Side-chain swaps in a nanobody against an XRE-family regulator

The target is an XRE-family DNA-binding transcriptional regulator from Bacillota.

Target sequence: MAVSYNGLWKILIDKNLQKKDLTEQLNISSTTIAKMGKEEQVSMNVLERICTYLDCNIGDIMRFEKEEKSNGSK

Starting nanobody, numbered sequentially along the chain: QVQLQESGGGLVQAGGSLRLSCAASGSTSSIIRMGWYRQAPGKEREFVAAIFTRGITDYRDSVKGRFTISRDNAKNTVYLQMNSLKPEDTAVYYCAAILQLGNVAIRYWGQGTQVTVSS

Computed backbone of the complex, before any changes:
């Protein structure tokens, strides 16, 4: 199951913030930001810091992407 | 930890202006965002304005163009200049600061200052 951070990127654009604001202000490594850009999972602690900084909830910055239906699943 | 002290509230007629101040003391070097929220009786607390460490500002749509947030880094103080005040701006205004402490981001609140706009 892939994870999407499209909500985060939209919020950064809307607030005129950049990815560097996350790395410089929240002590988040550039490697972690790159993982988010590749739609890879990151720690809950990272997500919590971002949500506190942007005054939003985790669902505003990320979603799990649904896969195509598989056997026995809706 | 940080303490936030608001000041500058009061009673003003519609169309008037007020300037709110919020002075931070304590662990102020860890502050990464400061801003203002407000709460009117019977309503939820709502975002008003924020200023980030690079000086980028964000505003609630209904106050954009009338309110201006600014910061004096030397004094660890943010200001909210409120112009063209309307009765619907009546609320308790709370200063908020977000601190980055190691790998934790924490929001702190001030005690609030009353703003009343009479028609």
């Amino acid at each position: 199951m892939a994870v999407s951070y499209n909500g985060l990127w939209k919020i950064l654009i809307d607030k005129n913030l950049q990815k560097k604001d996350l790395t410089e202000q929240l002590n988040i490594s550039s490697t972690t930001i790159a993982k988010m850009g590749k739609e890879e999972q990151v720690s809950m602690n990272v997500l919590e810091r971002i949500c506190t900084y942007l005054d939003c909830n985790i669902g505003d910055i990320m979603r799990f992407e649904k896969e195509e239906k598989s056997n026995g699943s809706k | 930890q940080v303490q936030l002290q608001e000041s500058g509230g009061g009673l003003v007629q519609a169309g008037g202006s007020l300037r709110l101040s919020c002075a931070a003391s304590g662990s102020t070097s860890s502050i990464i965002r400061m801003g203002w929220y407000r709460q009117a009786p019977g309503k939820e607390r709502e975002f008003v304005a924020a200023i980030f460490t690079r000086g980028i500002t964000d505003y609630r749509d209904s106050v954009k163009g009338r309110f201006t947030i600014s910061r004096d880094n030397a004094k660890n103080t943010v200001y909210l200049q409120m112009n063209s005040l309307k009765p619907e701006d009546t609320a308790v205004y709370y200063c908020a600061a977000i601190l980055q402490l190691g790998n934790v981001a924490i929001r702190y609140w001030g005690q609030g200052t009353q703003v009343t706009v009479s028609s």

All structures here, and all effects of swaps on binding, are computed rather than measured.

1. Q: Relative to the parent (the best design so far, here the starting nanobody), would I32Y, R54T, D58E and A105D be expected to raise or lower binding? A: Lower it sharply, most likely. The mutant cannot be placed reliably on the target. R54T removes a CDR2 salt bridge to target D21, and A105D puts a charge where a methyl group rests against target R49 and T52. Either could contribute, but the four swaps cannot be separated.

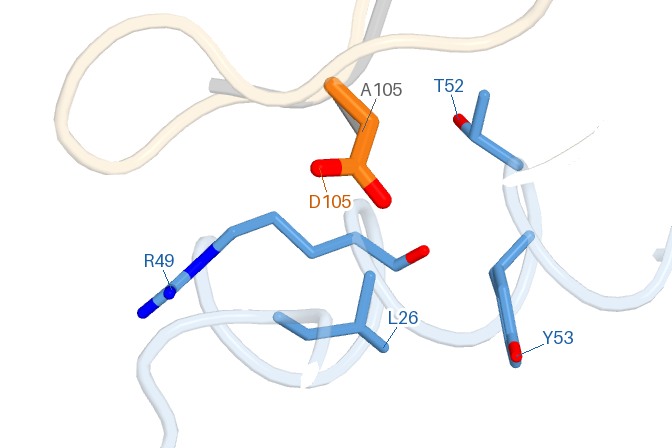
A105D is overlaid on the parent's pose near target R49 and T52, with the old side chain gray, the new one orange and target residues blue. In every panel, a dashed line is a polar contact in that particular model; only those that persist from model to model count as bonds in the text.

2. Q: Can you tell me whether I56T with I98Q improves or worsens binding? A: The pair is predicted to worsen it greatly. In the parent, I56 lies against target N16 and L17, and I98 against target T52 and Y53. The new contacts are uncertain, but polar side chains plausibly pack less well at these spots.

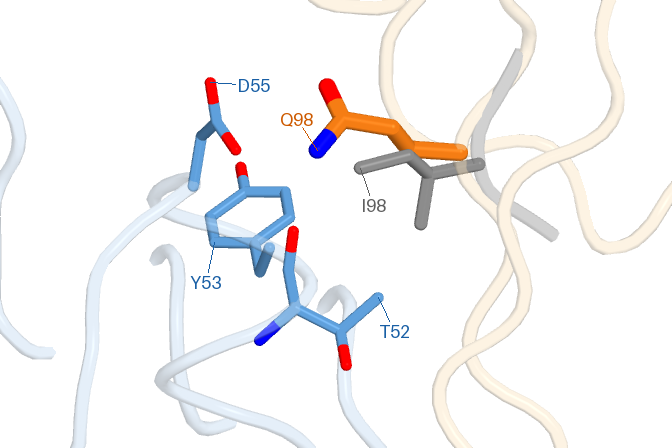
I98Q is overlaid on the parent's pose beside target T52, Y53 and D55.

3. Q: Rate F52H with R54Y: helps, hurts, or neutral? A: Hurts, by prediction, and no dependable pose emerges. These CDR2 swaps put a more polar ring where F52 meets target L17 and Y53, and remove the charge that pairs with target D21. Either may be costly.

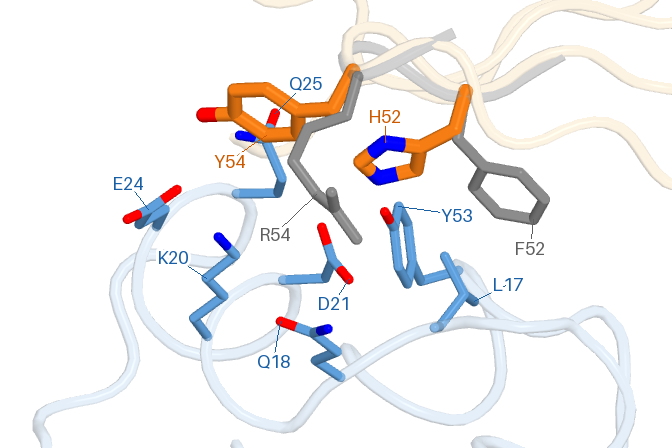
R54Y and F52H are superimposed on the parent's pose near target L17, K20, D21 and Y53.

4. Q: Would I56S and I98E be expected to raise or lower binding against the parent? A: Lower it a great deal, most likely. The isoleucines changed in mutant 2 now become a small polar residue and an acid. The fit is again unresolved, and the repeat suggests that at least one position needs a nonpolar side chain.

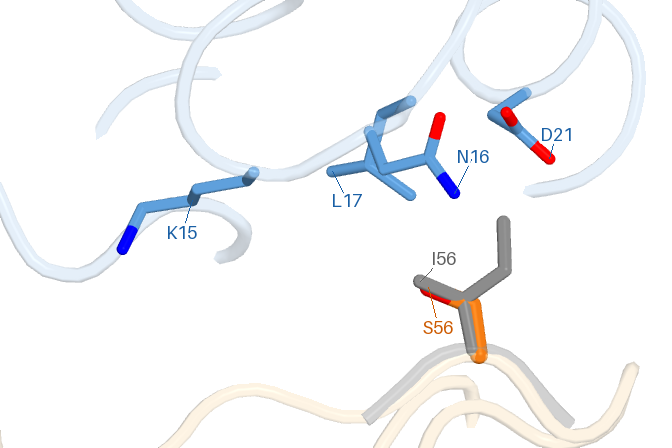
I56S is set on the parent's pose near target K15, N16 and L17.

5. Q: Do I32Y, R54H, N103W and R107H together improve or worsen binding? A: They worsen predicted binding severely, leaving the placement uncertain. The parent's R54 and R107 form salt bridges with target D21 and D55. Mostly uncharged histidine probably replaces them poorly, though the large rings added at 32 and 103 could also matter.

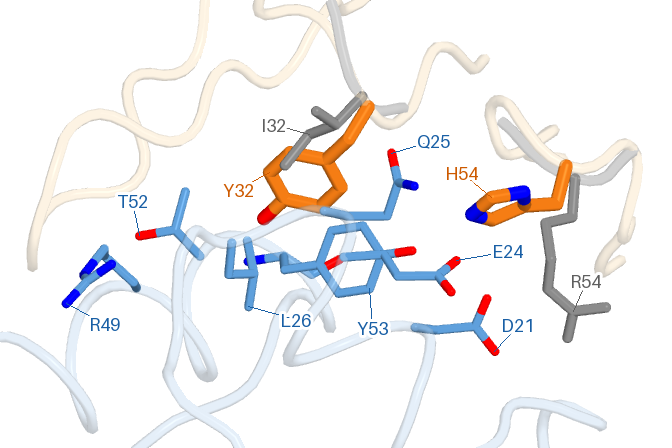
R54H and I32Y are overlaid on the parent's pose near target D21, Q25 and Y53.

6. Q: How do I56R, Q100L, N103G and A105L rate: helpful, harmful, or neutral? A: Very harmful, as modelled. I56R brings a long, charged side chain to the position facing target N16 and L17, while the rest alter the CDR3 stretch along target L26, N27 and R49. Without a trustworthy pose, the cause stays open.

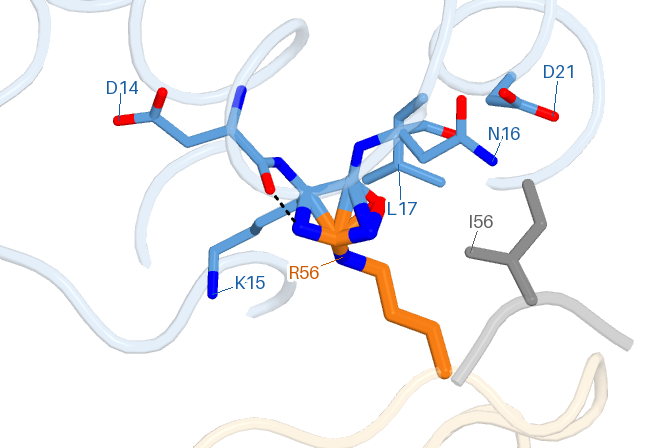
I56R is shown with target K15, N16 and L17.

7. Q: Compared with the parent, should I32K, N103Q, I106N and R107H raise or lower binding? A: A steep drop is expected, and the mutant's contacts are unclear. Plausible costs are a charge where I32 meets target Q25 and Y53, and the loss of the arginine paired with target D55. The parent's I106 only grazes target T52.

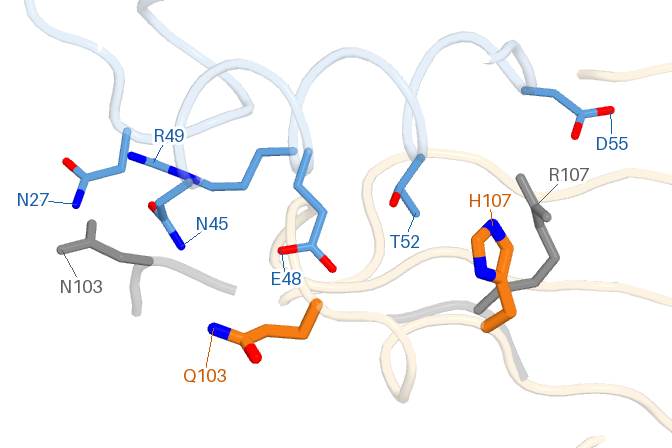
N103Q and R107H are superimposed on the parent's pose near target N27, R49, T52 and D55.

8. Q: Can you tell me whether I56Y, Q100E, N103F and V104S improve or worsen binding? A: They are predicted to worsen it heavily. Aromatic rings replace the side chains that face target L17 and N27, and the glutamine beside target L26 becomes an acid. No reliable arrangement shows which swap matters.

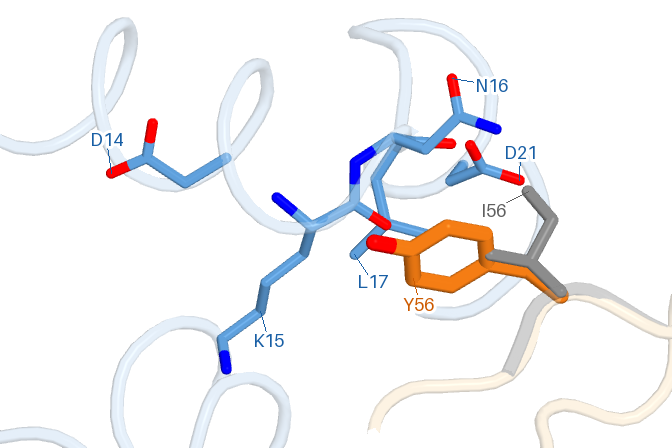
I56Y is set on the parent's pose beside target N16, L17 and D21.

9. Q: Rate Q100L with A105W: helps, hurts, or neutral? A: Hurts badly, in the prediction. The parent's Q100 touches target L26 and hydrogen-bonds to its backbone, while A105 sits against target R49 and T52. Tryptophan may be too bulky for the alanine's place, but the pose is uncertain and neither swap is tested alone.

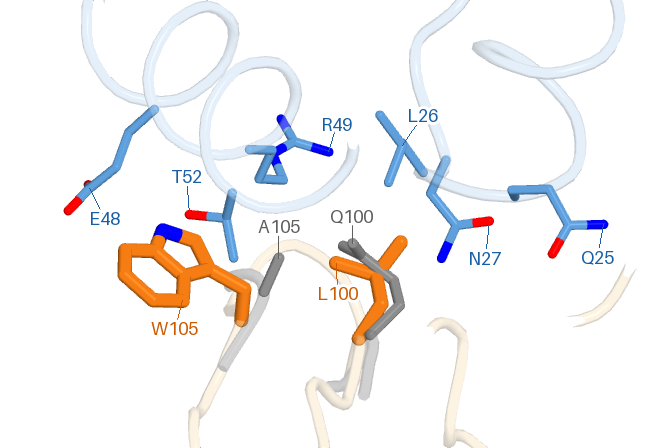
Q100L and A105W appear with target L26, N27, R49 and T52.

10. Q: Relative to the parent, would L99A and Q100M be expected to raise or lower binding? A: Raise it greatly, most likely, and this mutant becomes the parent. M100 gives up glutamine's hydrogen bond but still packs against target L26, and position 99 has no lasting target contact before or after. Nearby, binder G102 gains a backbone hydrogen bond to target N27, and binder N103 loses one to target N45. Flexible, nonpolar methionine may suit the leucine better, though L99A could also help by changing how the loop sits.

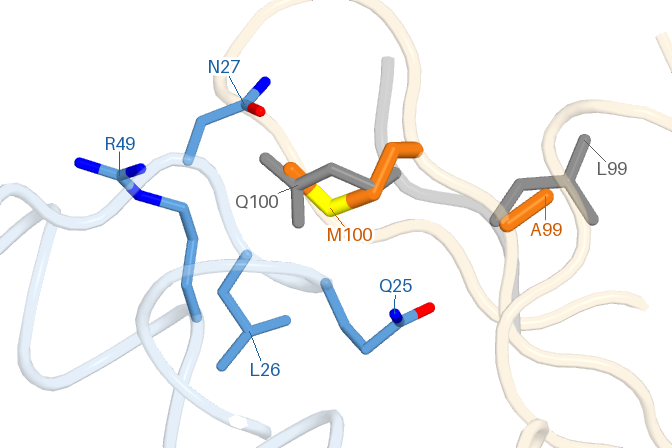
Q100M and L99A are shown with target Q25, L26, N27 and R49.

11. Q: On this new parent, does D58G with N103D improve or worsen binding? A: It worsens predicted binding by a wide margin. G58 loses the salt bridge to target K15, whereas D103 keeps asparagine's contacts with target N27 and R49. That points to the missing bridge, although the new charge at 103 cannot be cleared.

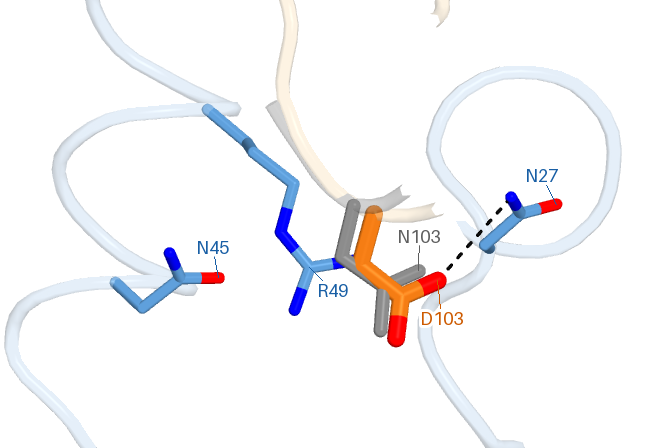
N103D appears beside target N27, N45 and R49.

12. Q: Do D58Q and N103L help, hurt, or make no difference? A: They are computed to hurt considerably. Q58 still touches target K15 and hydrogen-bonds to its backbone, but makes no salt bridge. L103 rests against target N27 and R49 without the former hydrogen bonds. Taken with mutant 11, this suggests that the charge at 58 matters more than contact alone.

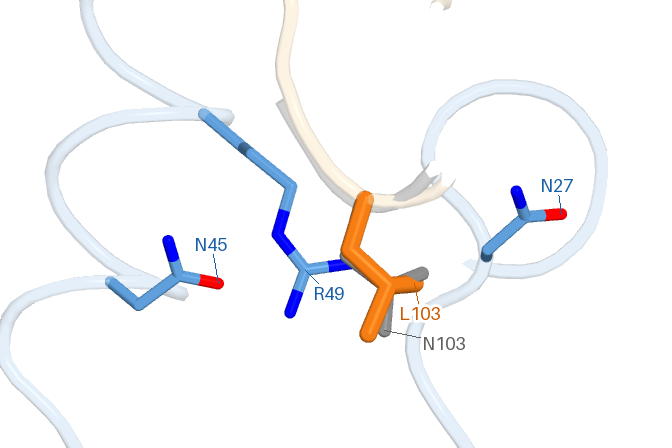
N103L is shown among target N27, N45 and R49.

13. Q: Would I32W and R33S be expected to raise or lower binding relative to the parent? A: Lower it sharply, most likely. Both of the parent's CDR1 residues lean on target Y53, and I32 also meets target Q25. Enlarging one while shortening the other may spoil that fit, though the mutant's own contacts are unresolved.

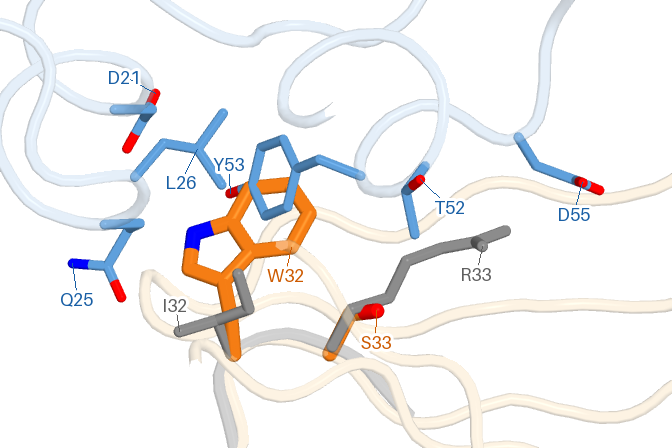
I32W and R33S are overlaid on the parent's pose near target Q25, Y53 and D55.

14. Q: Can you tell me whether I32L, F52Y, N103Y and A105E improve or worsen binding? A: They worsen it greatly, as modelled, with no dependable placement. Two of the swaps alter residues that meet target Y53. As in mutant 1, an acid at 105 might seem a natural partner for target R49, but any benefit is invisible in this combination.

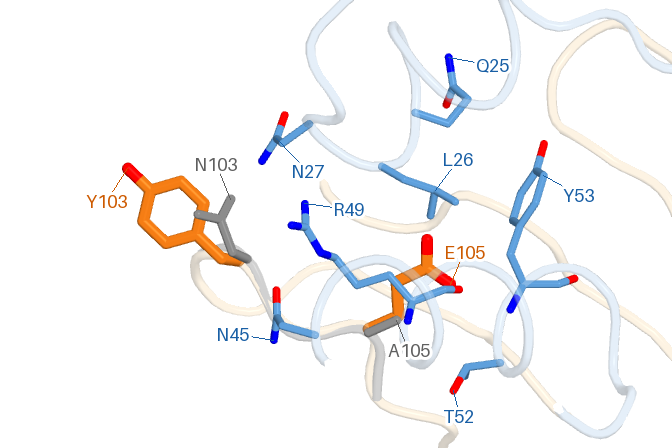
A105E and N103Y are set on the parent's pose near target N27, R49 and T52.

15. Q: Rate I32N, I98V, N103G and A105L: helps, hurts, or neutral? A: Hurts, by prediction. N32 keeps its packing and adds a hydrogen bond to the backbone of target Q25, while L105 extends its reach to target L26 and Y53. However, V98 and G103 only brush the target, and binder positions 102 and 103 lose their hydrogen bonds. The added contacts bring no net gain, perhaps because burying an amide or accommodating leucine has a price.

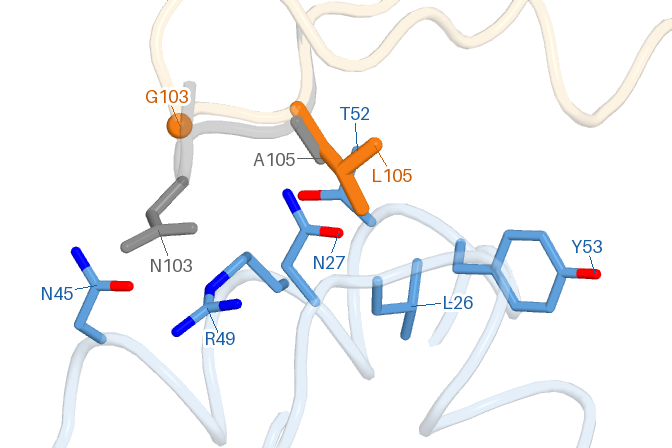
A105L and N103G appear with target L26, N27, R49, T52 and Y53.

16. Q: Against the parent, should R33P, F52L, T53I and R54N raise or lower binding? A: A large fall is predicted, and the pose is unreliable. The swaps remove the hydroxyl suited to bonding with target Q25, the charge paired with target D21, and two side chains lying against target Y53. Proline may also distort CDR1, so several causes are possible.

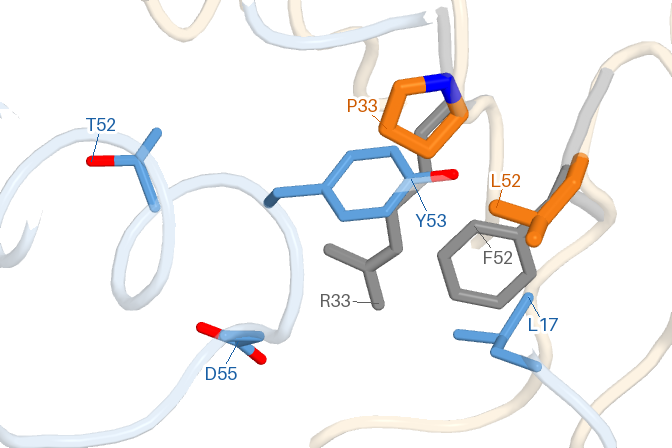
F52L and R33P are superimposed on the parent's pose near target L17, Y53 and D55.

17. Q: Do M34I, I98V, N103G and V104T improve or worsen binding? A: They improve predicted binding, and all four are carried forward. V98 still packs against target T52, I34 makes no persistent target contact, and T104 just grazes target R49. The hydrogen bonds from binder 102 and 103 disappear, but binder R33 gains one to the backbone of target L54, and M100 now reaches target R49. The loops may be settling differently. Since mutant 15 shares I98V and N103G, the accompanying swaps evidently separate the two outcomes.

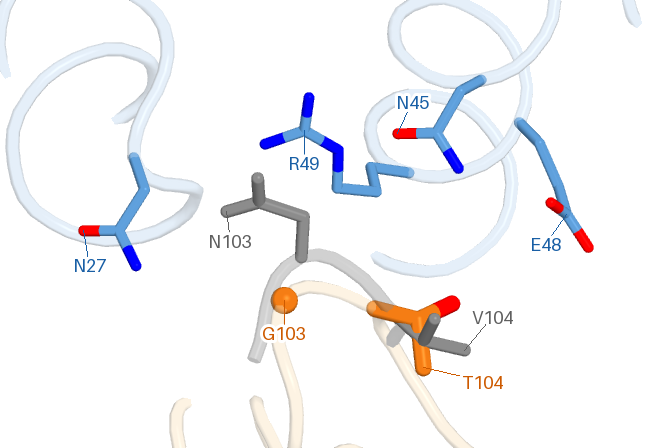
N103G and V104T are shown with target N27, N45, E48 and R49.

18. Q: How do I32N, I56R, D58N and A105L rate: helpful, harmful, or neutral? A: Very harmful to modelled binding, so the parent stays. The contacts are uncertain, but D58N removes the acid paired with target K15, and I56R adds a positive charge nearby, which the lysine may repel. I32N and A105L, both present in mutant 15, could also contribute.

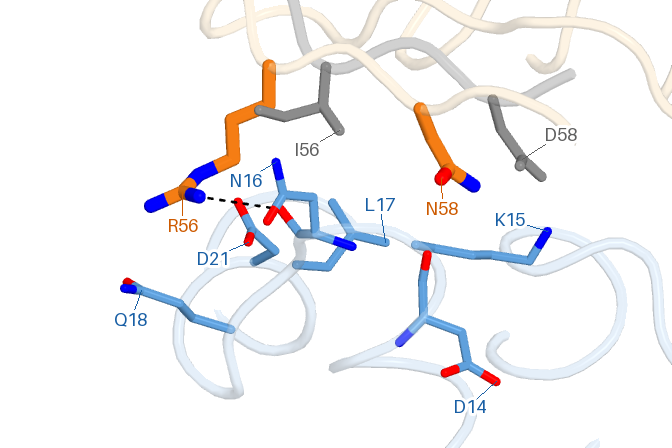
I56R and D58N appear beside target K15, N16 and L17.

The best design overall is mutant 17, which carries L99A and Q100M along with M34I, I98V, N103G and V104T. It is predicted to bind far better than the starting nanobody, and its interface is modelled with moderate confidence.

Final sequence: QVQLQESGGGLVQAGGSLRLSCAASGSTSSIIRIGWYRQAPGKEREFVAAIFTRGITDYRDSVKGRFTISRDNAKNTVYLQMNSLKPEDTAVYYCAAVAMLGGTAIRYWGQGTQVTVSS

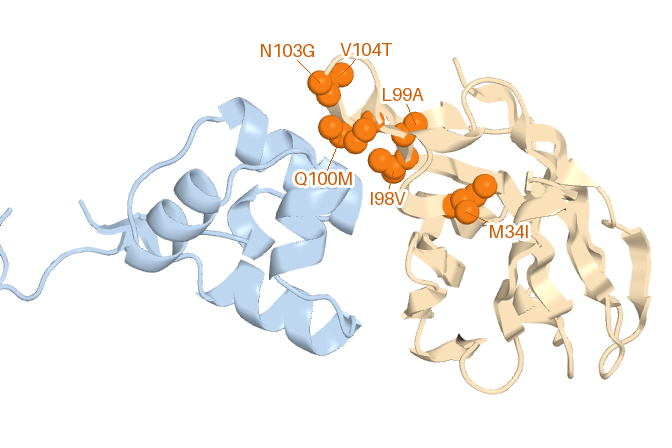
The whole final complex shows the target in pale blue, the binder in pale orange and the side chains that differ from the start as orange spheres.

For this target, the predictions favor nonpolar packing supported by matched charges. Binder I32 and F52 meet target Y53, F52 and I56 cover target L17, and V98 and a small A105 rest against target T52. Methionine at 100 lies across target L26, N27 and R49. The charges pair binder D58 with target K15, binder R54 with target D21, and binder R33 and R107 with target D55. Binder T53 and Y37 add hydrogen bonds to target Q25 and D55, respectively.

The room for change lies mainly in CDR3, where the hydrogen bonds of Q100 and N103 can be given up in some combinations. The predictions disfavor designs that remove the salt bridges, put polar or charged residues at binder 32, 56 or 98, add large rings at 32 or 56, or replace F52 or A105. Every mutant combines several swaps, so these preferences for single positions remain inferences.